The target is transcriptional coactivator p15 (PC4) from Clostridia, possibly a single domain of it: MITINKSGNEQLRIQSGTYKGIEYIDIRVYYYNAAQQEWKPSRKGVAFKRELLLEVVRALEQVAGEHKQQAS

The starting binder is an antibody Fv, made of a heavy and a light variable domain: VH: QVQLQQSGAELMKPGASVKISCKATGYTFTSTIMEWVKQRPGHGLEWIGEIRPSSGSTNYNEKFKGKATFTADTSSNTAYMQLSSLTSEDSAVYYCARVNTADSDFSFYWGQGTSVTVSS VL: DIKMTQSPSSMYASLGERVTITCKASQDVNNLVSWFQQKPGKSPKTLIYRAAILADGVPSRFSGSGSGQDYSLTISSLEYEDMGIYYCLQESGSDSTFGSGTKLEIK

The predicted pose of the binder on its target:
């Protein structure tokens, strides 16, 4: 599980799991519940079968290159 | 408004087959999984298996292989379960339930149940 | 097969009490746990999915928590209408597995 701080009480969590025996990657916003002192999943997220992981990584790298070009 | 409307109660003789329907409205049928669950009187919930309507792909609890057969008709948004070679052990309420797999939501919604009674 | 060990099997509680029901999975189920309520003669009703997300129309006194192998359902202040049988379900494995249920009775 990889955690990226999104804001003071929100995290982006990237993790692998198994749904009905099929490996998947989940990217999801988690929020901190102070009353229960735990991070909880939200409805905001996306998941895809693990077989698409490399394609998603390549797509994100392209977006990073486009942003970098626009910023420069 | 998700709705799962199951077919009515069935009184069956041993050795017969029965086909239970589960008609879905209020959501995209092909972006979900339809699950089937058995509950005998005085017992807990027992997972029978599932069908993915988009592909027709099925998965059965080993206990129910040869007993239950799932199909789905995407033109009518209806899932079916057939129970074969009925015995008194098959007397139960059978539920369909859908799991929304769109955007990996995984929210779960139950049908009203279908009572199957196998008389001796 | 992933086993779901639900406890307690039954309990009595008073109105207004905090009630907690637990399910332990035999392996990590990555928050793919749902909680259901079933009243006599009725179909199950979804309370919680993805371990902690409250289903539409469910009162806010219900909450879910946990991760990995350990999950719980909490009713913050018990109401009379909460009497019934509660079940957990894991959907991480190729076969989905229910807990054995918890009968909640009100004194």
């Amino acid at each position: 599980m990889i955690t990226i701080n999104k804001s003071g009480n929100e995290q982006l969590r990237i993790q692998s799991g198994t749904y009905k025996g099929i490996e998947y990657i989940d990217i999801r916003v988690y929020y901190y519940n102070a009353a229960q002192q735990e991070w909880k999943p939200s409805r905001k997220g996306v998941a895809f079968k693990r077989e698409l992981l490399l394609e998603v990584v390549r797509a994100l790298e392209q977006v990073a290159g486009e942003h970098k070009q626009q910023a420069s | 408004q998700v709705q799962l409307q199951q077919s009515g109660a069935e009184l069956m003789k041993p050795g017969a087959s029965v086909k239970i329907s589960c008609k879905a409205t209020g959501y995209t049928f092909t972006s979900t999984i339809m699950e089937w669950v058995k509950q005998r009187p005085g017992h807990g919930l027992e997972w029978i298996g599932e069908i993915r309507p988009s592909s027709g792909s099925t998965n059965y609890n080993e206990k129910f292989k040869g007993k239950a057969t799932f199909t789905a008709d995407t033109s009518s948004n209806t899932a079916y379960m057939q129970l074969s070679s009925l015995t008194s052990e098959d007397s139960a309420v059978y539920y369909c339930a859908r799991v929304n797999t769109a955007d990996s939501d995984f929210s779960f919604y139950w049908g009203q149940g279908t009572s199957v009674t196998v008389s001796s | 097969d992933i086993k779901m060990t639900q406890s307690p099997s039954s309990m009595y509680a008073s109105l207004g009490e905090r009630v907690t029901i637990t399910c332990k999975a035999s392996q990590d189920v990555n928050n793919l746990v749902s909680w259901f309520q079933q009243k006599p003669g009725k179909s199950p009703k979804t309370l919680i999915y993805r371990a902690a997300i409250l289903a539409d129309g469910v009162p806010s006194r219900f909450s879910g928590s946990g991760s990995g192998q350990d999950y719980s359902l909490t009713i913050s202040s018990l109401e009379y209408e909460d009497m019934g049988i509660y079940y957990c379900l894991q959907e991480s494995g190729s076969d989905s597995t229910f807990g054995s249920g918890t009968k909640l009775e009100i004194k």

Binder residues carry the prefix H: or L:, and target residues carry none. Numbering runs sequentially along each chain rather than following an antibody scheme. Every structure and binding effect here, however plausible, is computed and not measured.

The site is a set of strands with their connecting loops. In the starting model, Y19 lies against H:I33, H:T101, H:F106, L:L32 and L:E91. Its neighbor K20 forms salt bridges with H:E35, H:E50 and L:E91. CDR-L2 and the adjoining framework cover another patch, where L:R50 pairs with D26, L:I53 rests on S42 and R43, and L:D56 pairs with R43. Each variant is built on the baseline, the best design so far, and is compared with it.

After H:F106E, predicted binding of the target deteriorates sharply. In the baseline this CDR-H3 phenylalanine packs against Y19. The variant yields no reliable pose, so its contacts cannot be read. The likely trouble is that a ring suited to an aromatic neighbor gives way to a carboxylate, which is costly to take out of water. The swap is dropped.

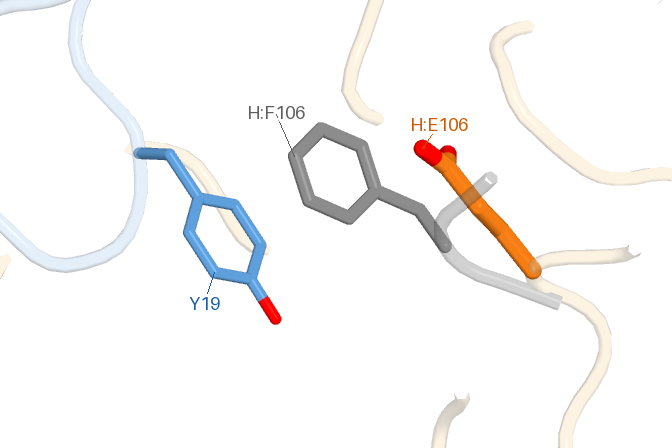
H:F106E beside Y19, with the variant laid onto the earlier pose; in the close-ups the old side chain is gray, the new one orange and target residues blue. Each close-up shows one of several predicted models, with close polar atoms joined by dashes; a bond that most other predictions lack is treated as absent in the text.

Computed for L:I53T together with L:E91D: essentially unaltered binding. The threonine in CDR-L2 only grazes P41 and S42, where isoleucine packs against S42 and R43. In CDR-L3, the shorter aspartate gives up the salt bridge and backbone hydrogen bond to K20, but stays against Y19 and hydrogen-bonds to it. Elsewhere H:R52, H:V99 and H:T101 gain contacts, while H:I33, L:L32 and L:R50 lose some. Gains and losses may cancel, and the baseline stays.

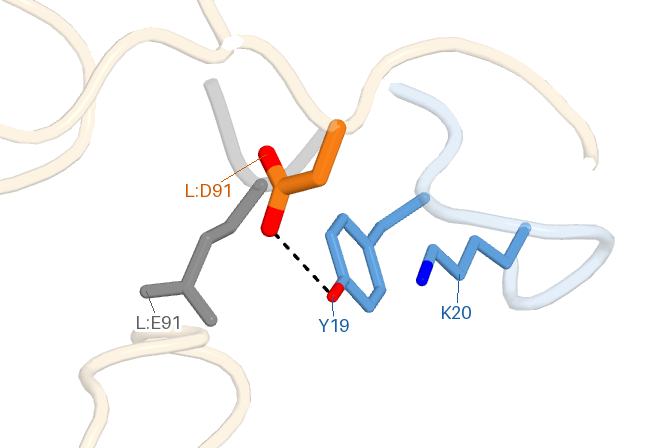
L:E91D with target residues Y19 and K20.

Variant H:V99F has lower predicted affinity than the baseline. This CDR-H3 valine just brushes Y19, which might suggest room for a larger group, yet with phenylalanine the model finds no dependable pose. Y19 already has several close neighbors, and an extra ring probably crowds them. Valine stays.

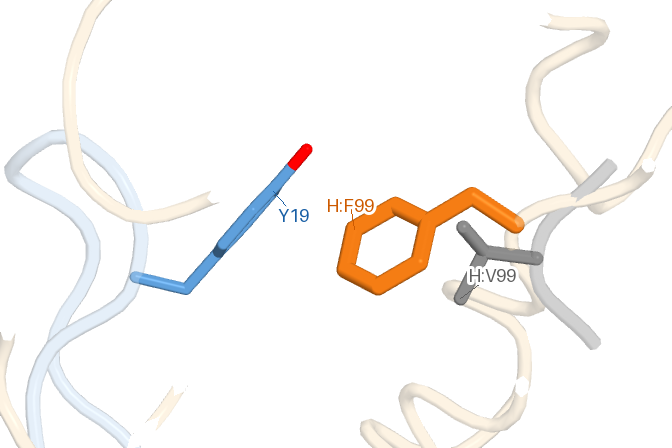
H:V99F with target residue Y19.

Next, L:N30G and L:R50K are examined together, and modelled binding is about the same. Glycine in CDR-L1 gives up the asparagine's contact with G17 and its hydrogen bond to Y24. Lysine keeps a positive charge near R28 but lacks the arginine's salt bridge to D26 and its packing on R28. The pose shifts, and new contacts from CDR-H3 to Y19, I22 and Y24 may offset these and other losses. Neither swap is kept.

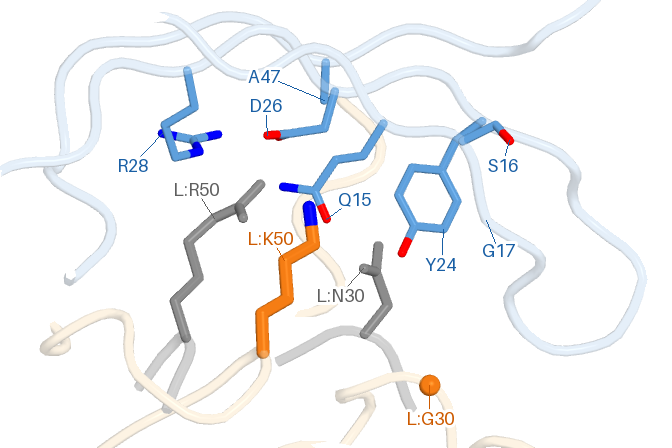
L:R50K and L:N30G with target residues including G17, Y24, D26 and R28.

Once L:G93Y is introduced, the predicted interaction weakens. This CDR-L3 glycine sits at the very edge of contact with K20 and G21, and the tyrosine variant has no trustworthy pose. A bulky ring may simply not fit so near the target's loop. The baseline is unchanged.

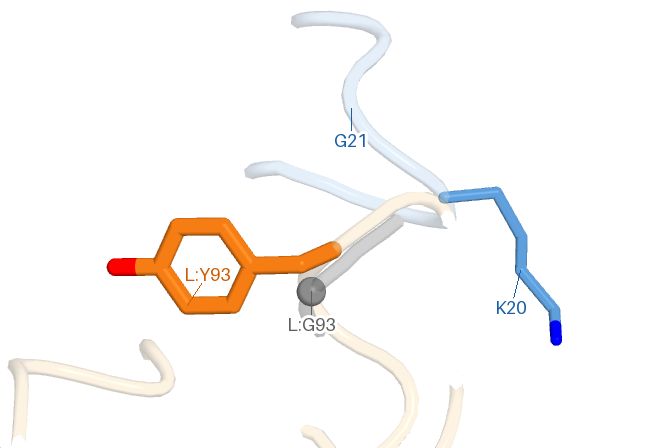
L:G93Y with target residues K20 and G21.

Here is what L:L32T plus L:E91K does in the model: it lowers affinity greatly. In the baseline, the CDR-L1 leucine packs against Y19 and Y24, while the glutamate touches Y19 and pairs with K20. No reliable pose emerges for the variant. Threonine offers the tyrosines less nonpolar surface, and lysine puts a positive charge beside another. Either could be responsible, and both are discarded.

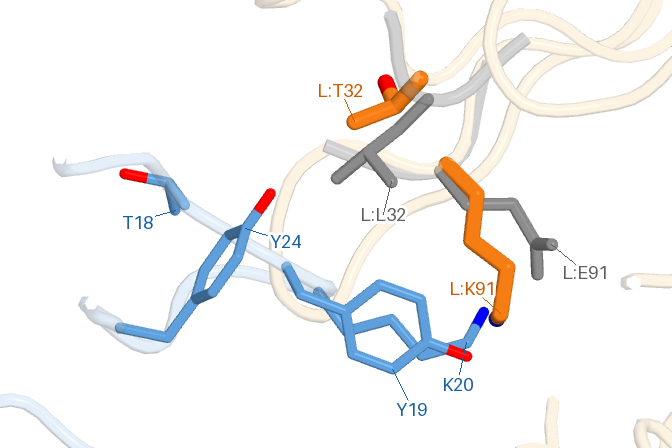
L:E91K and L:L32T laid onto the earlier pose, with T18, Y19, K20 and Y24.

Predicted binding after L:Y49H remains comparable. The framework tyrosine hydrogen-bonds to R43, whereas the shorter histidine hardly reaches it. That bond therefore seems to contribute little, perhaps because R43 has other partners in CDR-L2. With nothing gained, tyrosine stays.

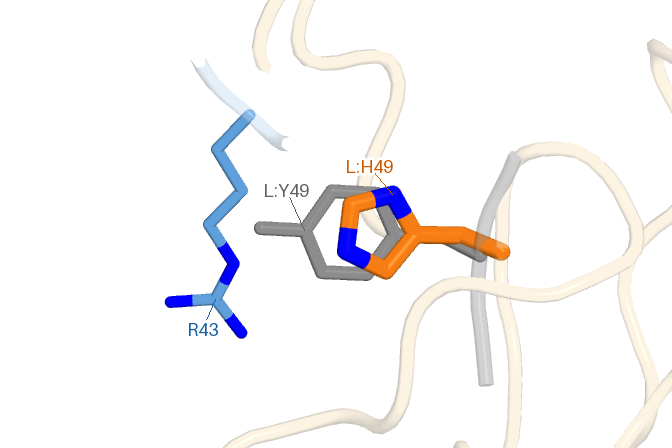
L:Y49H with target residue R43.

Computed for L:G93A: much the same binding to the target. Like glycine, alanine makes only marginal contact with K20 and G21. Set beside the tyrosine result, this suggests that the position has room for a methyl group but not for a ring. Glycine is retained.

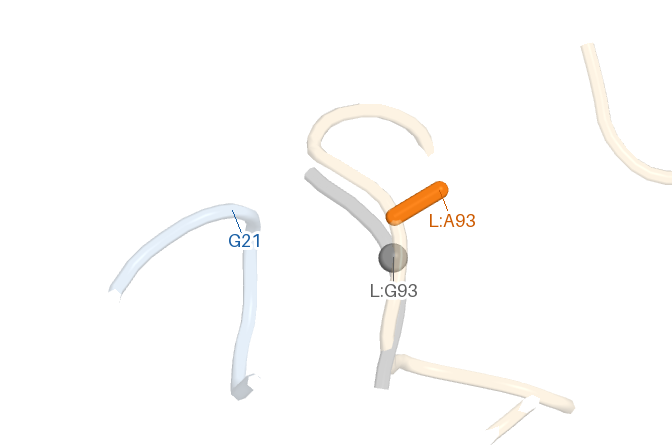
L:G93A with target residue G21.

Variant L:S92Q has higher predicted affinity than the baseline. The CDR-L3 serine hydrogen-bonds to the backbone of T18, and its own backbone bonds to those of K20 and G21. Glutamine makes no lasting contact with the target at all. Instead the interface rearranges: H:R52 hydrogen-bonds to the K20 backbone, H:V99 packs against Y19 and H:T101 against I22. Meanwhile H:I33 leaves Y19, L:L32 leaves Y24, and L:R50 stops packing on R28.

The target may be settling better against the heavy chain. However, the same rearrangement accompanies L:I53T with L:E91D and brings no gain there, so the contacts do not fully explain this result. L:S92Q joins the baseline.

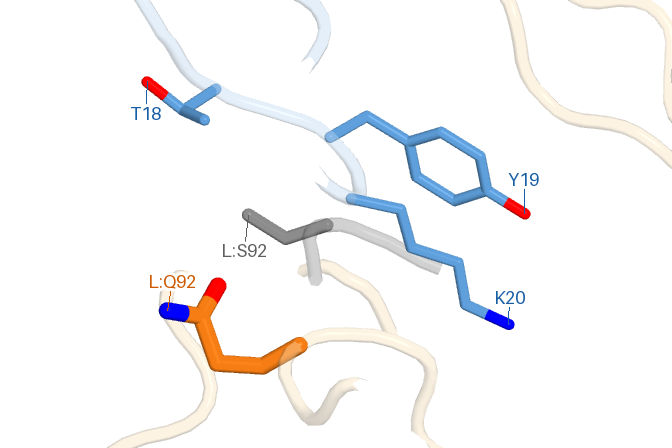
L:S92Q with target residues T18, Y19 and K20.

Now L:L54I is examined, and predicted binding is enhanced by it. In the current baseline this CDR-L2 leucine scarcely meets R43. With isoleucine, the backbone hydrogen bond to R43 seen in the starting model returns. Since the bond uses the main chain, the side chain presumably acts indirectly, by influencing how the loop sits. The swap is carried forward.

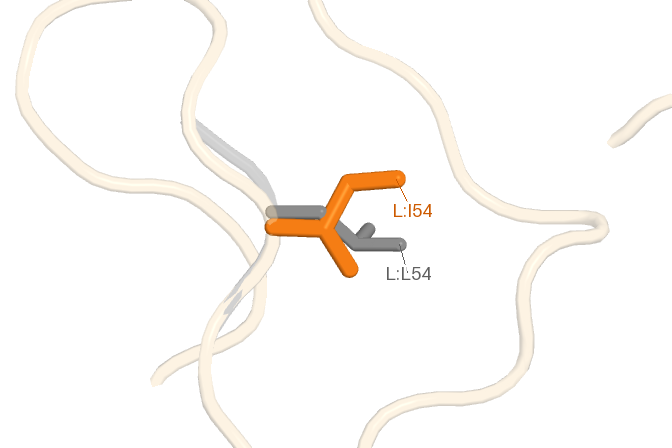
L:L54I, with no target residue close enough to be drawn.

Once H:R52N and L:I54Y are introduced together, the modelled interaction weakens. Asparagine in CDR-H2 loses the hydrogen bond that the long arginine makes to the K20 backbone. Tyrosine at L:54 preserves the backbone bond to R43. The visible loss is thus on the heavy chain, but the paired swaps do not let us assign the cause. Both are dropped.

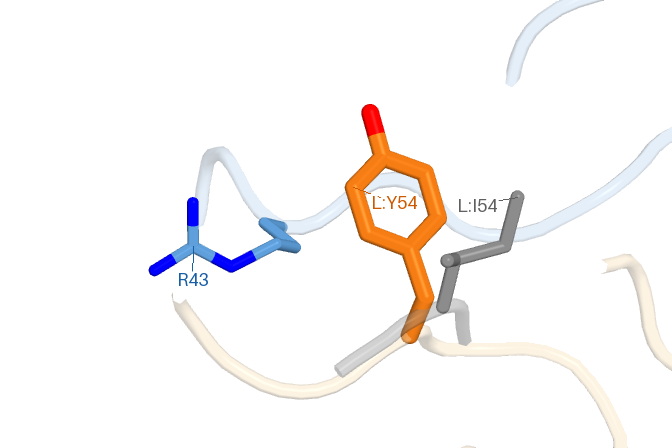
L:I54Y with target residue R43.

Here is what L:R50N is predicted to do: it lowers affinity. Arginine forms a salt bridge with D26, despite lying near the like charge of R28. Asparagine trades this for a hydrogen bond to Y24. The bond from L:I54 to R43 also disappears, although H:E35 regains a salt bridge with K20. Recall that lysine, paired with L:N30G, is tolerated without the D26 bridge. A long, positive side chain may therefore matter more than that particular pairing. Arginine stays.

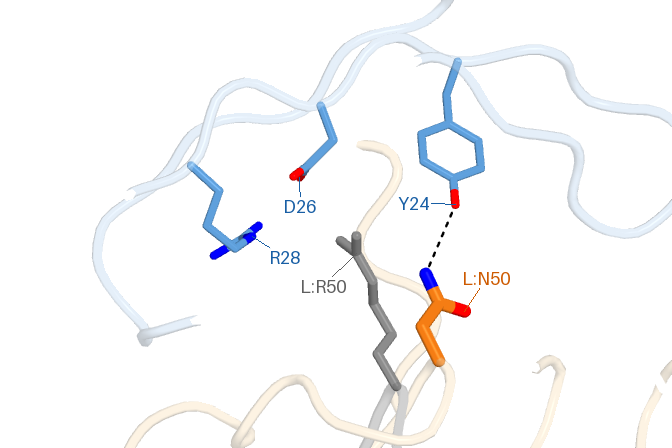
L:R50N with target residues Y24, D26 and R28.

Computed binding after H:S54K remains comparable. Neither serine nor lysine at this CDR-H2 position holds a contact with the target, so the added charge probably just faces solvent. The swap is not adopted.

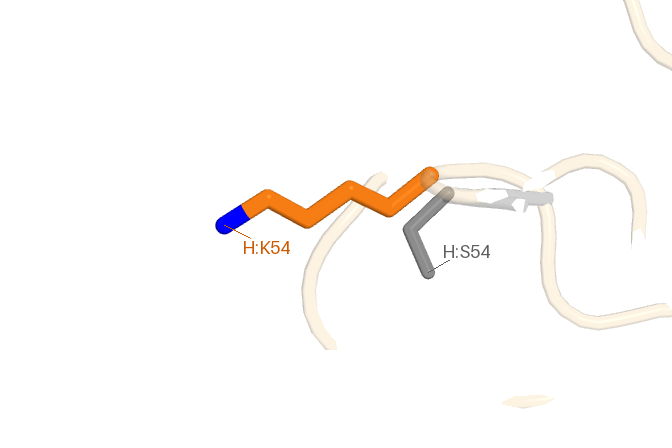
H:S54K, with no target residue near enough to be shown.

Computed for L:I53G: far weaker binding to the target. In this baseline the isoleucine lies against R28, P41 and R43, and glycine keeps none of these contacts. The neighbors change too: L:I54 trades its hydrogen bond to R43 for packing, and L:D56 loses its salt bridge. H:T101 leaves Y19, and new contacts with K20 and F48 do not compensate.

Threonine, tried alongside L:E91D, is tolerated here with only slight contact. Both it and isoleucine branch at the beta carbon, so the side chain may steady the loop as well as cover the target. Isoleucine stays.

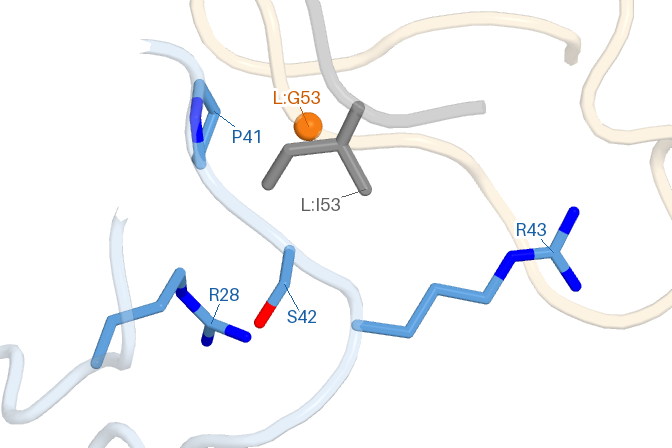
L:I53G with target residues R28, P41, S42 and R43.

Variant H:E50Y has decreased predicted affinity relative to the baseline. The CDR-H2 glutamate both packs against K20 and forms a salt bridge with it, while tyrosine keeps only the packing. Nearby, H:I33 and H:D103 gain contacts as H:T101, H:S104 and L:L32 lose some. The simplest inference is that a lysine held in the interface benefits from a countercharge, which a ring cannot supply. Glutamate is retained.

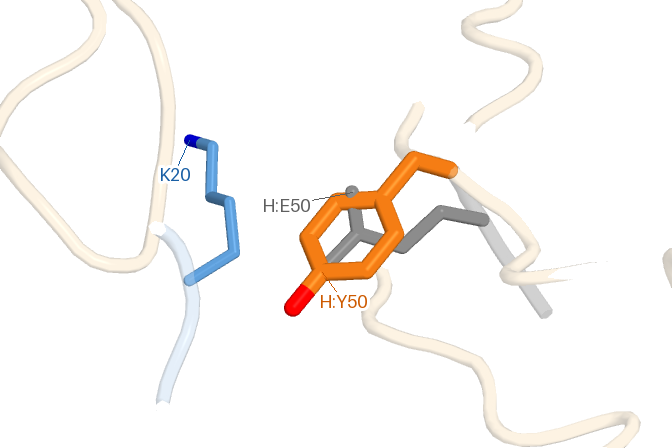
H:E50Y with target residue K20.

Here H:S104L and L:E91D are examined together, and modelled binding is enhanced. Serine in CDR-H3 touches Y24 and A47. Leucine keeps both and extends to F48 and K49, a stretch of strand with nonpolar surface to cover. At L:91, glutamate in this baseline already packs against Y19 and hydrogen-bonds to it, and aspartate does the same. L:D56 also gains packing against R43. The leucine's wider reach is a plausible explanation, but neither swap is tested alone, so the credit belongs to the pair. Both enter the baseline.

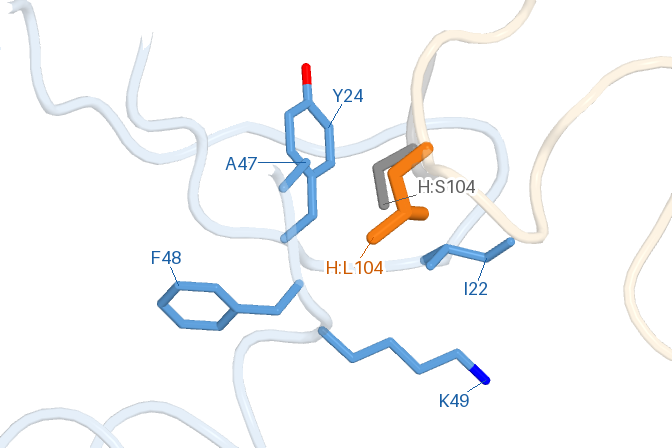
H:S104L with target residues I22, Y24, A47, F48 and K49.

Once H:S54K is introduced on this updated baseline, the predicted interaction persists about unaltered. As before, neither residue engages the target in any lasting way, and serine stays.

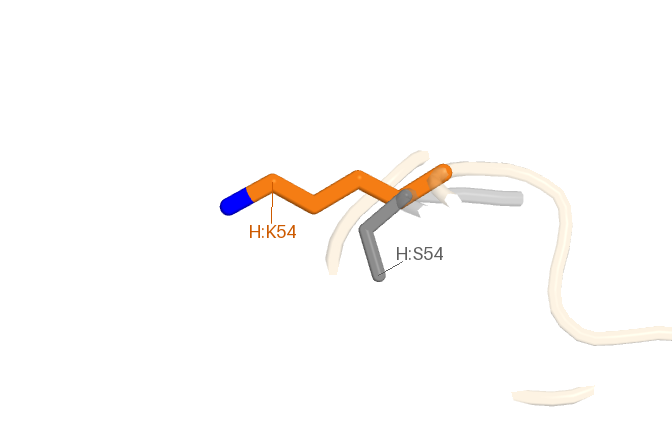
H:S54K on the updated baseline, with no target residue close enough to be drawn.

The best design overall carries H:S104L, L:L54I, L:E91D and L:S92Q: VH: QVQLQQSGAELMKPGASVKISCKATGYTFTSTIMEWVKQRPGHGLEWIGEIRPSSGSTNYNEKFKGKATFTADTSSNTAYMQLSSLTSEDSAVYYCARVNTADLDFSFYWGQGTSVTVSS VL: DIKMTQSPSSMYASLGERVTITCKASQDVNNLVSWFQQKPGKSPKTLIYRAAIIADGVPSRFSGSGSGQDYSLTISSLEYEDMGIYYCLQDQGSDSTFGSGTKLEIK

It is predicted to bind far better than the starting design, and its interface is modelled with confidence.

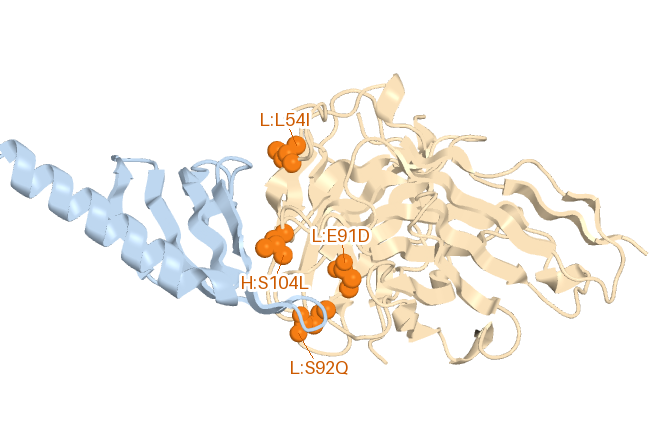
The whole final complex, with the target pale blue, the binder pale orange and the side chains that differ from the start as orange spheres.

The predictions favor a snug, largely nonpolar surround for Y19, built from an aromatic ring at H:106, valine at H:99, threonine at H:101 and leucine at L:32. K20 is best served by acids at H:50 and H:35, with H:R52 reaching its backbone. A leucine at H:104, covering Y24 and A47 through K49, is favored together with a short acid at L:91 that bonds to Y19. Glutamine is preferred to serine at L:92, although it makes no steady contact.

On the other patch, the models favor a long, positive side chain at L:50 near D26, and a branched one at L:53 against R28, P41 and R43. Isoleucine at L:54 and aspartate at L:56 complete the hold on R43. Position H:54 appears indifferent to lysine, and L:49 to histidine.

The predictions argue against an acid at H:106, bulky rings at H:99 or L:93, glycine at L:53, and removing the charge at H:50 or L:50. Lysine at L:91 with threonine at L:32, and asparagine at H:52 with tyrosine at L:54, are also disfavored, though each is seen only as a pair.